User: An arginine on a loop beside a helix marks this site on bacteriohemerythrin from an uncultured Thiodictyon species. I have a nanobody designed against it, and both chains are numbered sequentially.

Target: MTTFFEWSDALSVGVDEIDNQHKVLLGLVNEMHEAIQARHSTSVVGGVLERLADYTQSHFAAEENLMRLLRYPGYAEHKAQHEALMLRVVEFQQKVDAGKTAIGFELMHFLKVWLTGHIMSSDQRYVECLIDVGVKAKLKQKSWAGRLRDRLPI

Starting nanobody: QVQLQESGGGLVQAGGSLRLSCAASGSTLSLYVNGWYRQAPGKEREFVAGILIDGSTNYADSVKGRFTISRDNAKNTVYLQMNSLKPEDTAVYYCAVLNLSRILSPTGGGGPLFYWGQGTQVTVSS

How does the nanobody sit?

Expert: Its framework and CDR2 meet the target from Asn65 to that arginine, Arg71, while CDR3 reaches target Glu17 and the helix around Leu130 to Lys138. Every structure and binding change here is computed, with no measurement to confirm it.

User: If glycine went into the binder in place of Leu113, would the complex be more or less stable?

Expert: Much less stable, by prediction, with no reliable pose. This CDR3 leucine rests against target Glu17 and hydrogen-bonds to it through the backbone. Glycine removes the packing and probably loosens the loop that presents the bond.

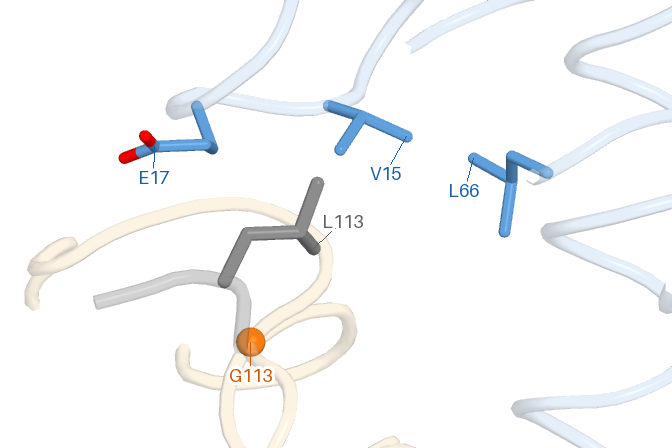
Glycine in place of Leu113 near target Val15, Glu17 and Leu66, with the old side chain gray, the new residue orange and the target blue. The close-ups each come from a single predicted structure, whose polar contacts are dashed; the text counts only contacts that most of the models share.

User: How do alanine in place of Leu52, aspartate in place of Asn58 and phenylalanine in place of Leu98 change affinity?

Expert: They are predicted to lower it sharply, leaving the pose unresolved. In CDR2, Leu52 and Asn58 lie against target Arg71, and Asn58 bonds to target Arg68's backbone; CDR3's Leu98 meets target Leu130. Alanine offers less surface, aspartate cannot donate that bond, and phenylalanine may crowd, but their effects cannot be separated.

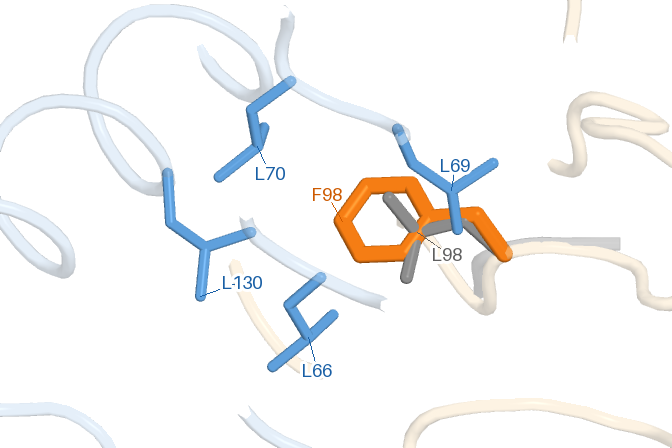
Phenylalanine in place of Leu98, with target Leu66, Leu69, Leu70 and Leu130.

User: True or false: serine in place of Tyr32, phenylalanine in place of Gly35 and asparagine in place of Arg102 would cost binding.

Expert: True, the predicted loss is large and no convincing pose emerges. The originals only graze the target: Tyr32 at Gln141, Gly35 at Leu69, and Arg102 at Asp16 and Glu17. Such light contacts explain little, though a ring at 35 may not fit.

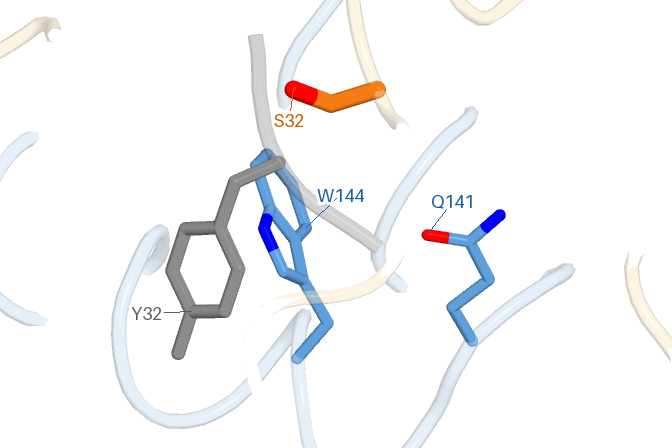
Serine in place of Tyr32, with target Gln141 and Trp144.

User: Would aspartate in place of Gly35, glutamine in place of Asp54 and tyrosine in place of Leu113 make the complex more or less stable?

Expert: Far less stable in the model, which finds no dependable pose. CDR2's Asp54 only brushes target Lys140. Aspartate at 35 could bury a charge beside target Leu69, and tyrosine could disturb the fit against target Glu17; no single culprit is isolated.

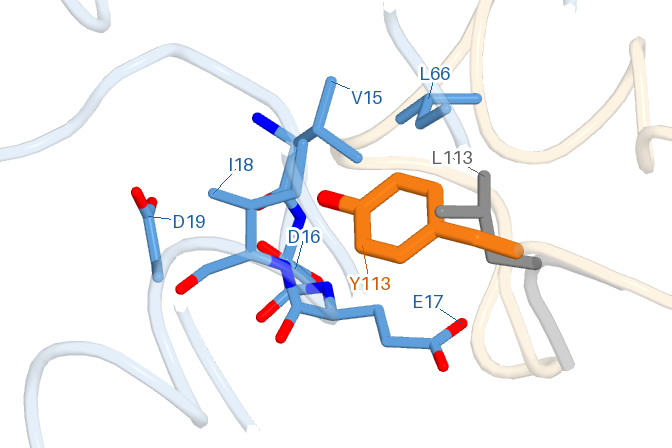
Tyrosine in place of Leu113, overlaid on the earlier pose with target Val15 to Asp19 and Leu66.

User: How does glutamate in place of Ser30 change affinity?

Expert: It probably raises it, by prediction, and this design becomes the baseline. CDR1's Ser30 has no lasting target contact, whereas glutamate just reaches target Lys140. Attraction between opposite charges is plausible, although the contact is faint.

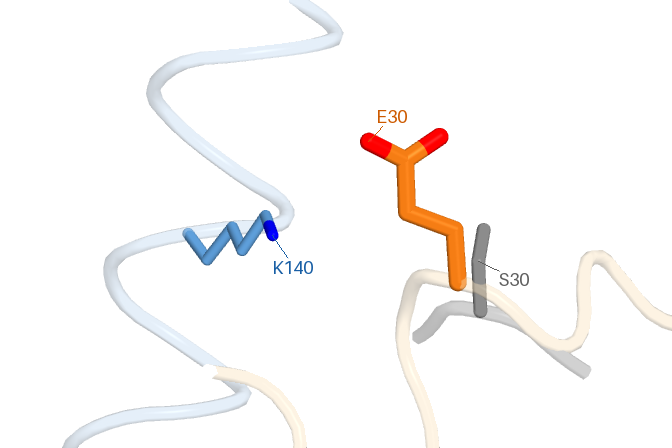
Glutamate in place of Ser30, with target Lys140.

User: True or false: phenylalanine in place of Leu52 would cost binding.

Expert: True, predicted binding falls, so the baseline stands. Leucine lies against target Arg71, while the ring settles on target Leu69 and Leu70. Binder Thr57 loses its backbone bond to Arg71 as binder Ser56 gains a bond there. The added bulk seems to rearrange CDR2 unfavorably.

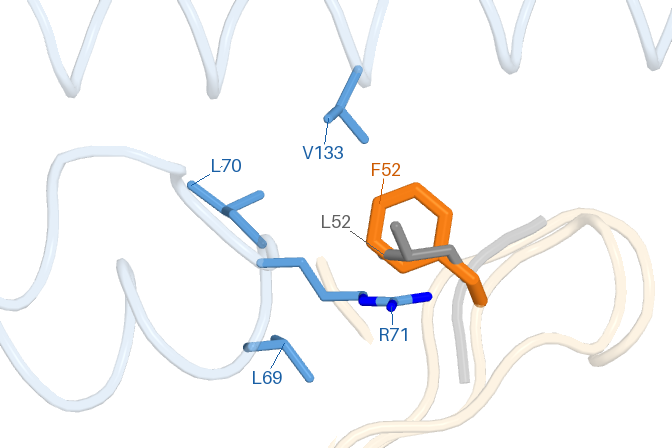
Phenylalanine in place of Leu52, with target Leu69, Leu70, Arg71 and Val133.

User: With valine in place of Ile53, tryptophan in place of Leu104 and methionine in place of Phe114, is the complex more or less stable?

Expert: More stable, as computed, and all three join the baseline. In CDR2, valine keeps the packing on target Ala137 and Lys140 but loses a backbone bond to Lys140. In CDR3, tryptophan keeps target Gly134 and Lys138, trades Val135 for Ala137 and Gln141, and bonds to Gly134's backbone. Methionine retains target Leu69 but releases Leu66, and binder Ser56 gains a bond to target Arg71. This round cannot assign the credit.

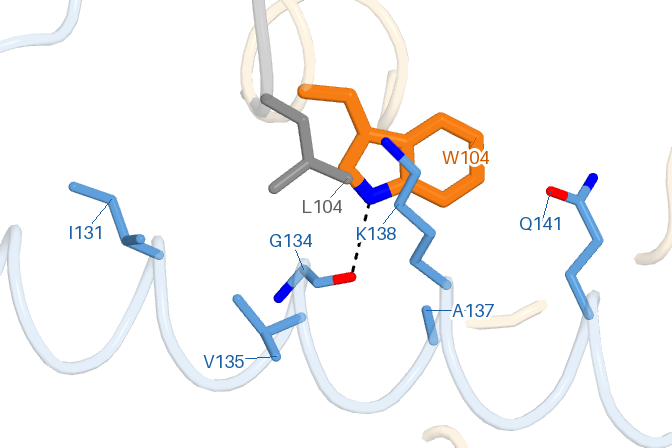
Tryptophan in place of Leu104, with target Gly134, Val135, Ala137, Lys138 and Gln141.

User: How does leucine in place of Pro112 change affinity?

Expert: The prediction is that it drops, so proline stays. Either residue only skims target Glu17, but binder Trp104 exchanges target Gln141 for Val135. Proline's rigid ring may help shape CDR3.

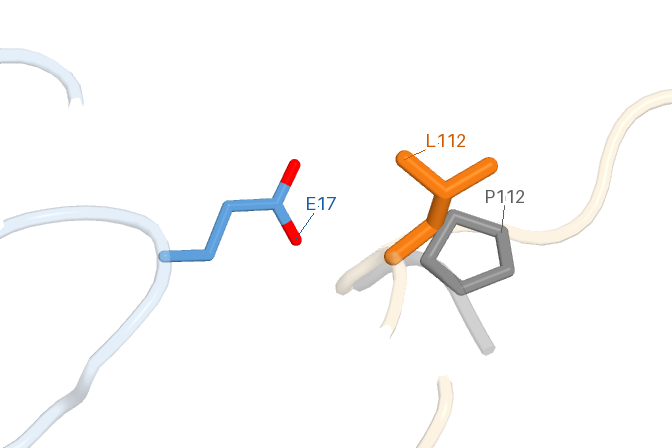
Leucine in place of Pro112, with target Glu17.

User: True or false: aspartate in place of Asn99, glycine in place of Ser101 and leucine in place of Pro112 would cost binding.

Expert: True, some modelled binding is lost. CDR3 positions 99 and 101 make no sustained target contact before or after. Leu112 now packs against target Glu17 with a backbone bond, and binder Glu30 and Leu31 gain backbone bonds to target Lys140 and Gln141. However, binder Leu98 shifts from target Leu130 to Leu69, and binder Ser56 and Trp104 lose their hydrogen bonds. The new contacts apparently do not compensate.

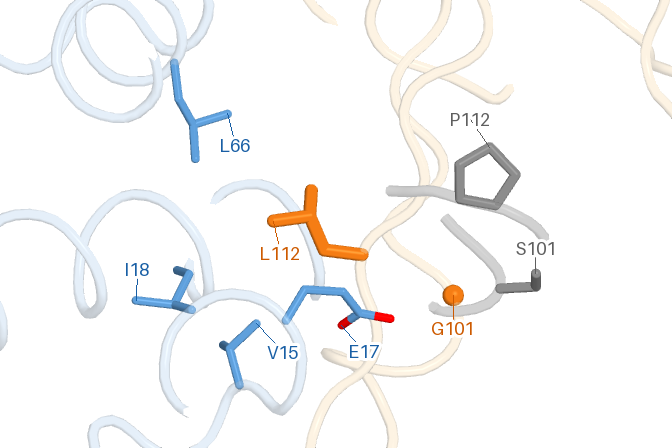
Leucine in place of Pro112 and glycine in place of Ser101, with the old binder overlaid on the new pose beside target Val15, Glu17, Ile18 and Leu66.

User: Would leucine in place of Trp104 leave the complex more or less stable?

Expert: About equally stable, by prediction, and the baseline keeps tryptophan. Leucine covers target Gly134, Val135 and Lys138 without the hydrogen bond, while binder Pro106 picks up target Gly14. The earlier gain therefore probably owes more to Val53, Met114 or both.

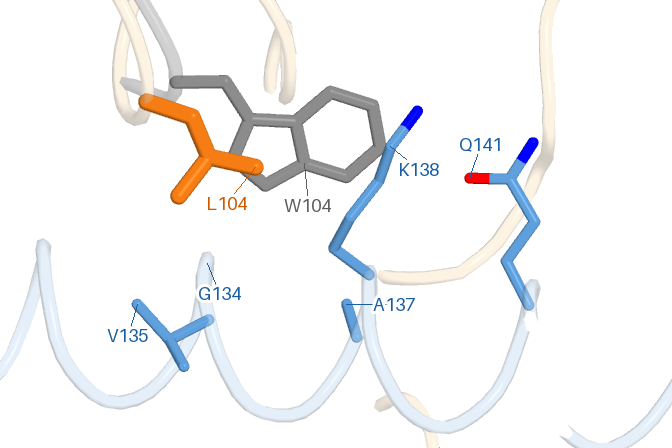
Leucine in place of Trp104, with target Gly134, Val135, Ala137, Lys138 and Gln141.

User: How do arginine in place of Ser105, serine in place of Gly109 and leucine in place of Pro112 change affinity?

Expert: They are expected to lower it. In CDR3, position 105 still has no steady partner, Ser109 newly grazes target Asp16, and position 112 still skims target Glu17. Binder Ser56 and Trp104 lose their bonds to target Arg71 and Gly134. Losing the proline might be enough, since that alone lowers predicted affinity.

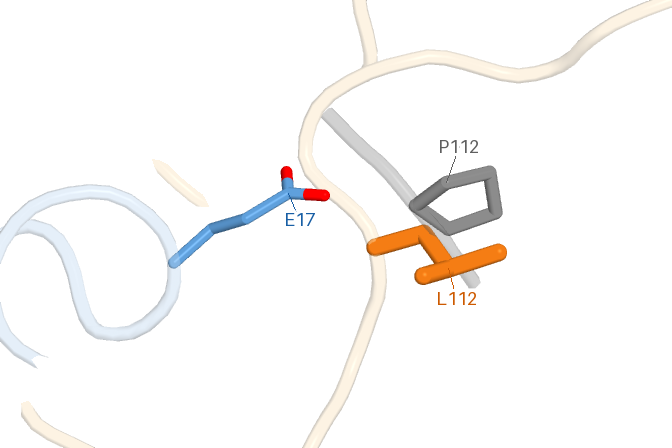
Leucine in place of Pro112, with target Glu17.

User: True or false: tryptophan in place of Leu52 would cost binding.

Expert: True, heavily so in the prediction, with no trustworthy pose. The baseline's leucine fits against target Leu70 and Arg71. Phenylalanine hurts and the larger tryptophan hurts more, which suggests limited room.

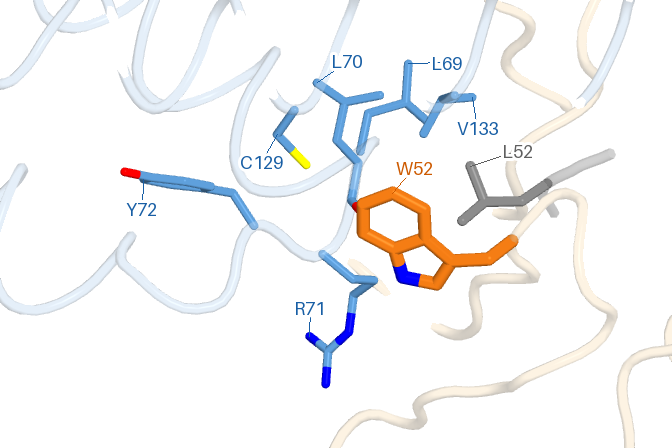
Tryptophan in place of Leu52, with target Leu69 to Tyr72, Cys129 and Val133.

User: Do phenylalanine in place of Val33, glutamate in place of Asn58 and histidine in place of Trp104 make the complex more or less stable?

Expert: Much less stable, as modelled, and the pose is uncertain. CDR1's Val33 sits on target Leu69, where a ring may crowd. Glutamate cannot donate Asn58's bond to target Arg68's backbone, and histidine offers the helix at target Gly134 less surface. Any of them could contribute.

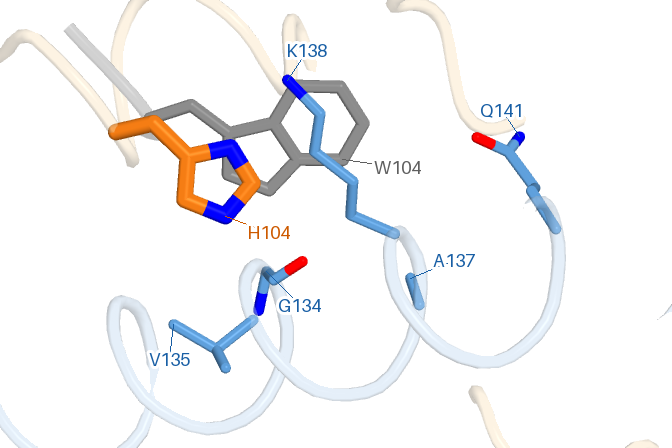
Histidine in place of Trp104, with target Gly134, Val135, Ala137, Lys138 and Gln141.

User: How do tyrosine in place of Val33, tyrosine in place of Asn34 and tryptophan in place of Gly35 change affinity?

Expert: Predicted affinity falls steeply, without a credible pose. All three CDR1 originals meet target Leu69, Val33 firmly and the others lightly. Three aromatic rings probably overfill that space or distort the nanobody.

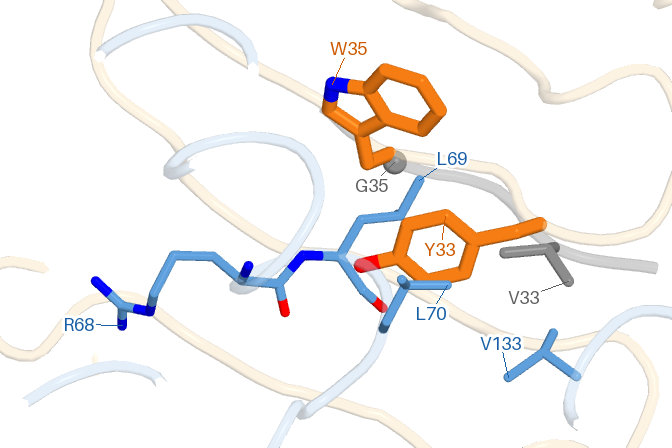
Tyrosine in place of Val33 and tryptophan in place of Gly35, overlaid on the earlier pose with target Arg68, Leu69, Leu70 and Val133.

User: True or false: glutamine in place of Ser56, glutamine in place of Trp104 and valine in place of Pro106 would cost binding.

Expert: False; predicted binding is about the same, and the baseline is unchanged. Gln56 keeps the bond to target Arg71 and adds packing there. Gln104 only brushes target Val135 and Lys138, and Val106 grazes target Asp16 where proline grazes Gly14 to Asp16. Either position 104 matters little or a gain elsewhere offsets its loss.

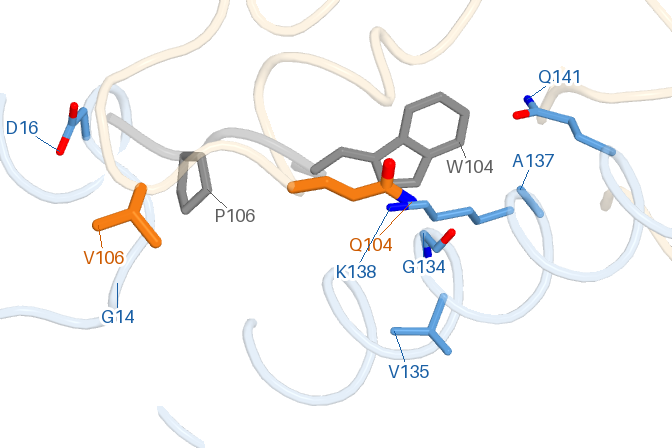
Glutamine in place of Trp104 and valine in place of Pro106, with target Gly14, Asp16, Gly134, Val135, Ala137, Lys138 and Gln141.

User: Which design is best overall?

Expert: The one from round seven, carrying Glu30, Val53, Trp104 and Met114. It is predicted to bind far better than the start, with moderate confidence in the modelled interface.

Final nanobody: QVQLQESGGGLVQAGGSLRLSCAASGSTLELYVNGWYRQAPGKEREFVAGILVDGSTNYADSVKGRFTISRDNAKNTVYLQMNSLKPEDTAVYYCAVLNLSRIWSPTGGGGPLMYWGQGTQVTVSS

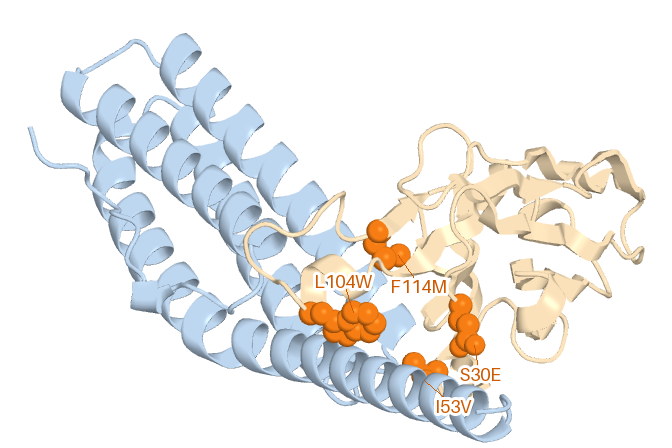
The final complex, with the target pale blue, the binder pale orange and the substituted side chains as orange spheres.

User: What does this target want from a binder?

Expert: The predictions favor modest hydrophobic side chains around target Leu69 and Leu70: binder Val33, Leu52 and Met114, beside framework Phe47. Target Asn65, Arg68 and Arg71 take hydrogen bonds from binder Tyr37, Arg45, Phe47 and Ser56 to Tyr59, many involving backbone.

Along the helix from target Leu130 to Gln141, the favored design places hydrophobic Val53, Leu98, Leu100, Ile103 and Trp104, though leucine serves about equally at 104. Near target Glu17, the predictions favor binder Leu113 and Pro112, and near target Lys140, glutamate at binder position 30.

They argue against aromatic rings at binder position 52, glycine at 113 and leucine at 112. Bulk at 33 to 35 and acidic residues at 35 or 58 also look risky, although that evidence comes only from combined substitutions.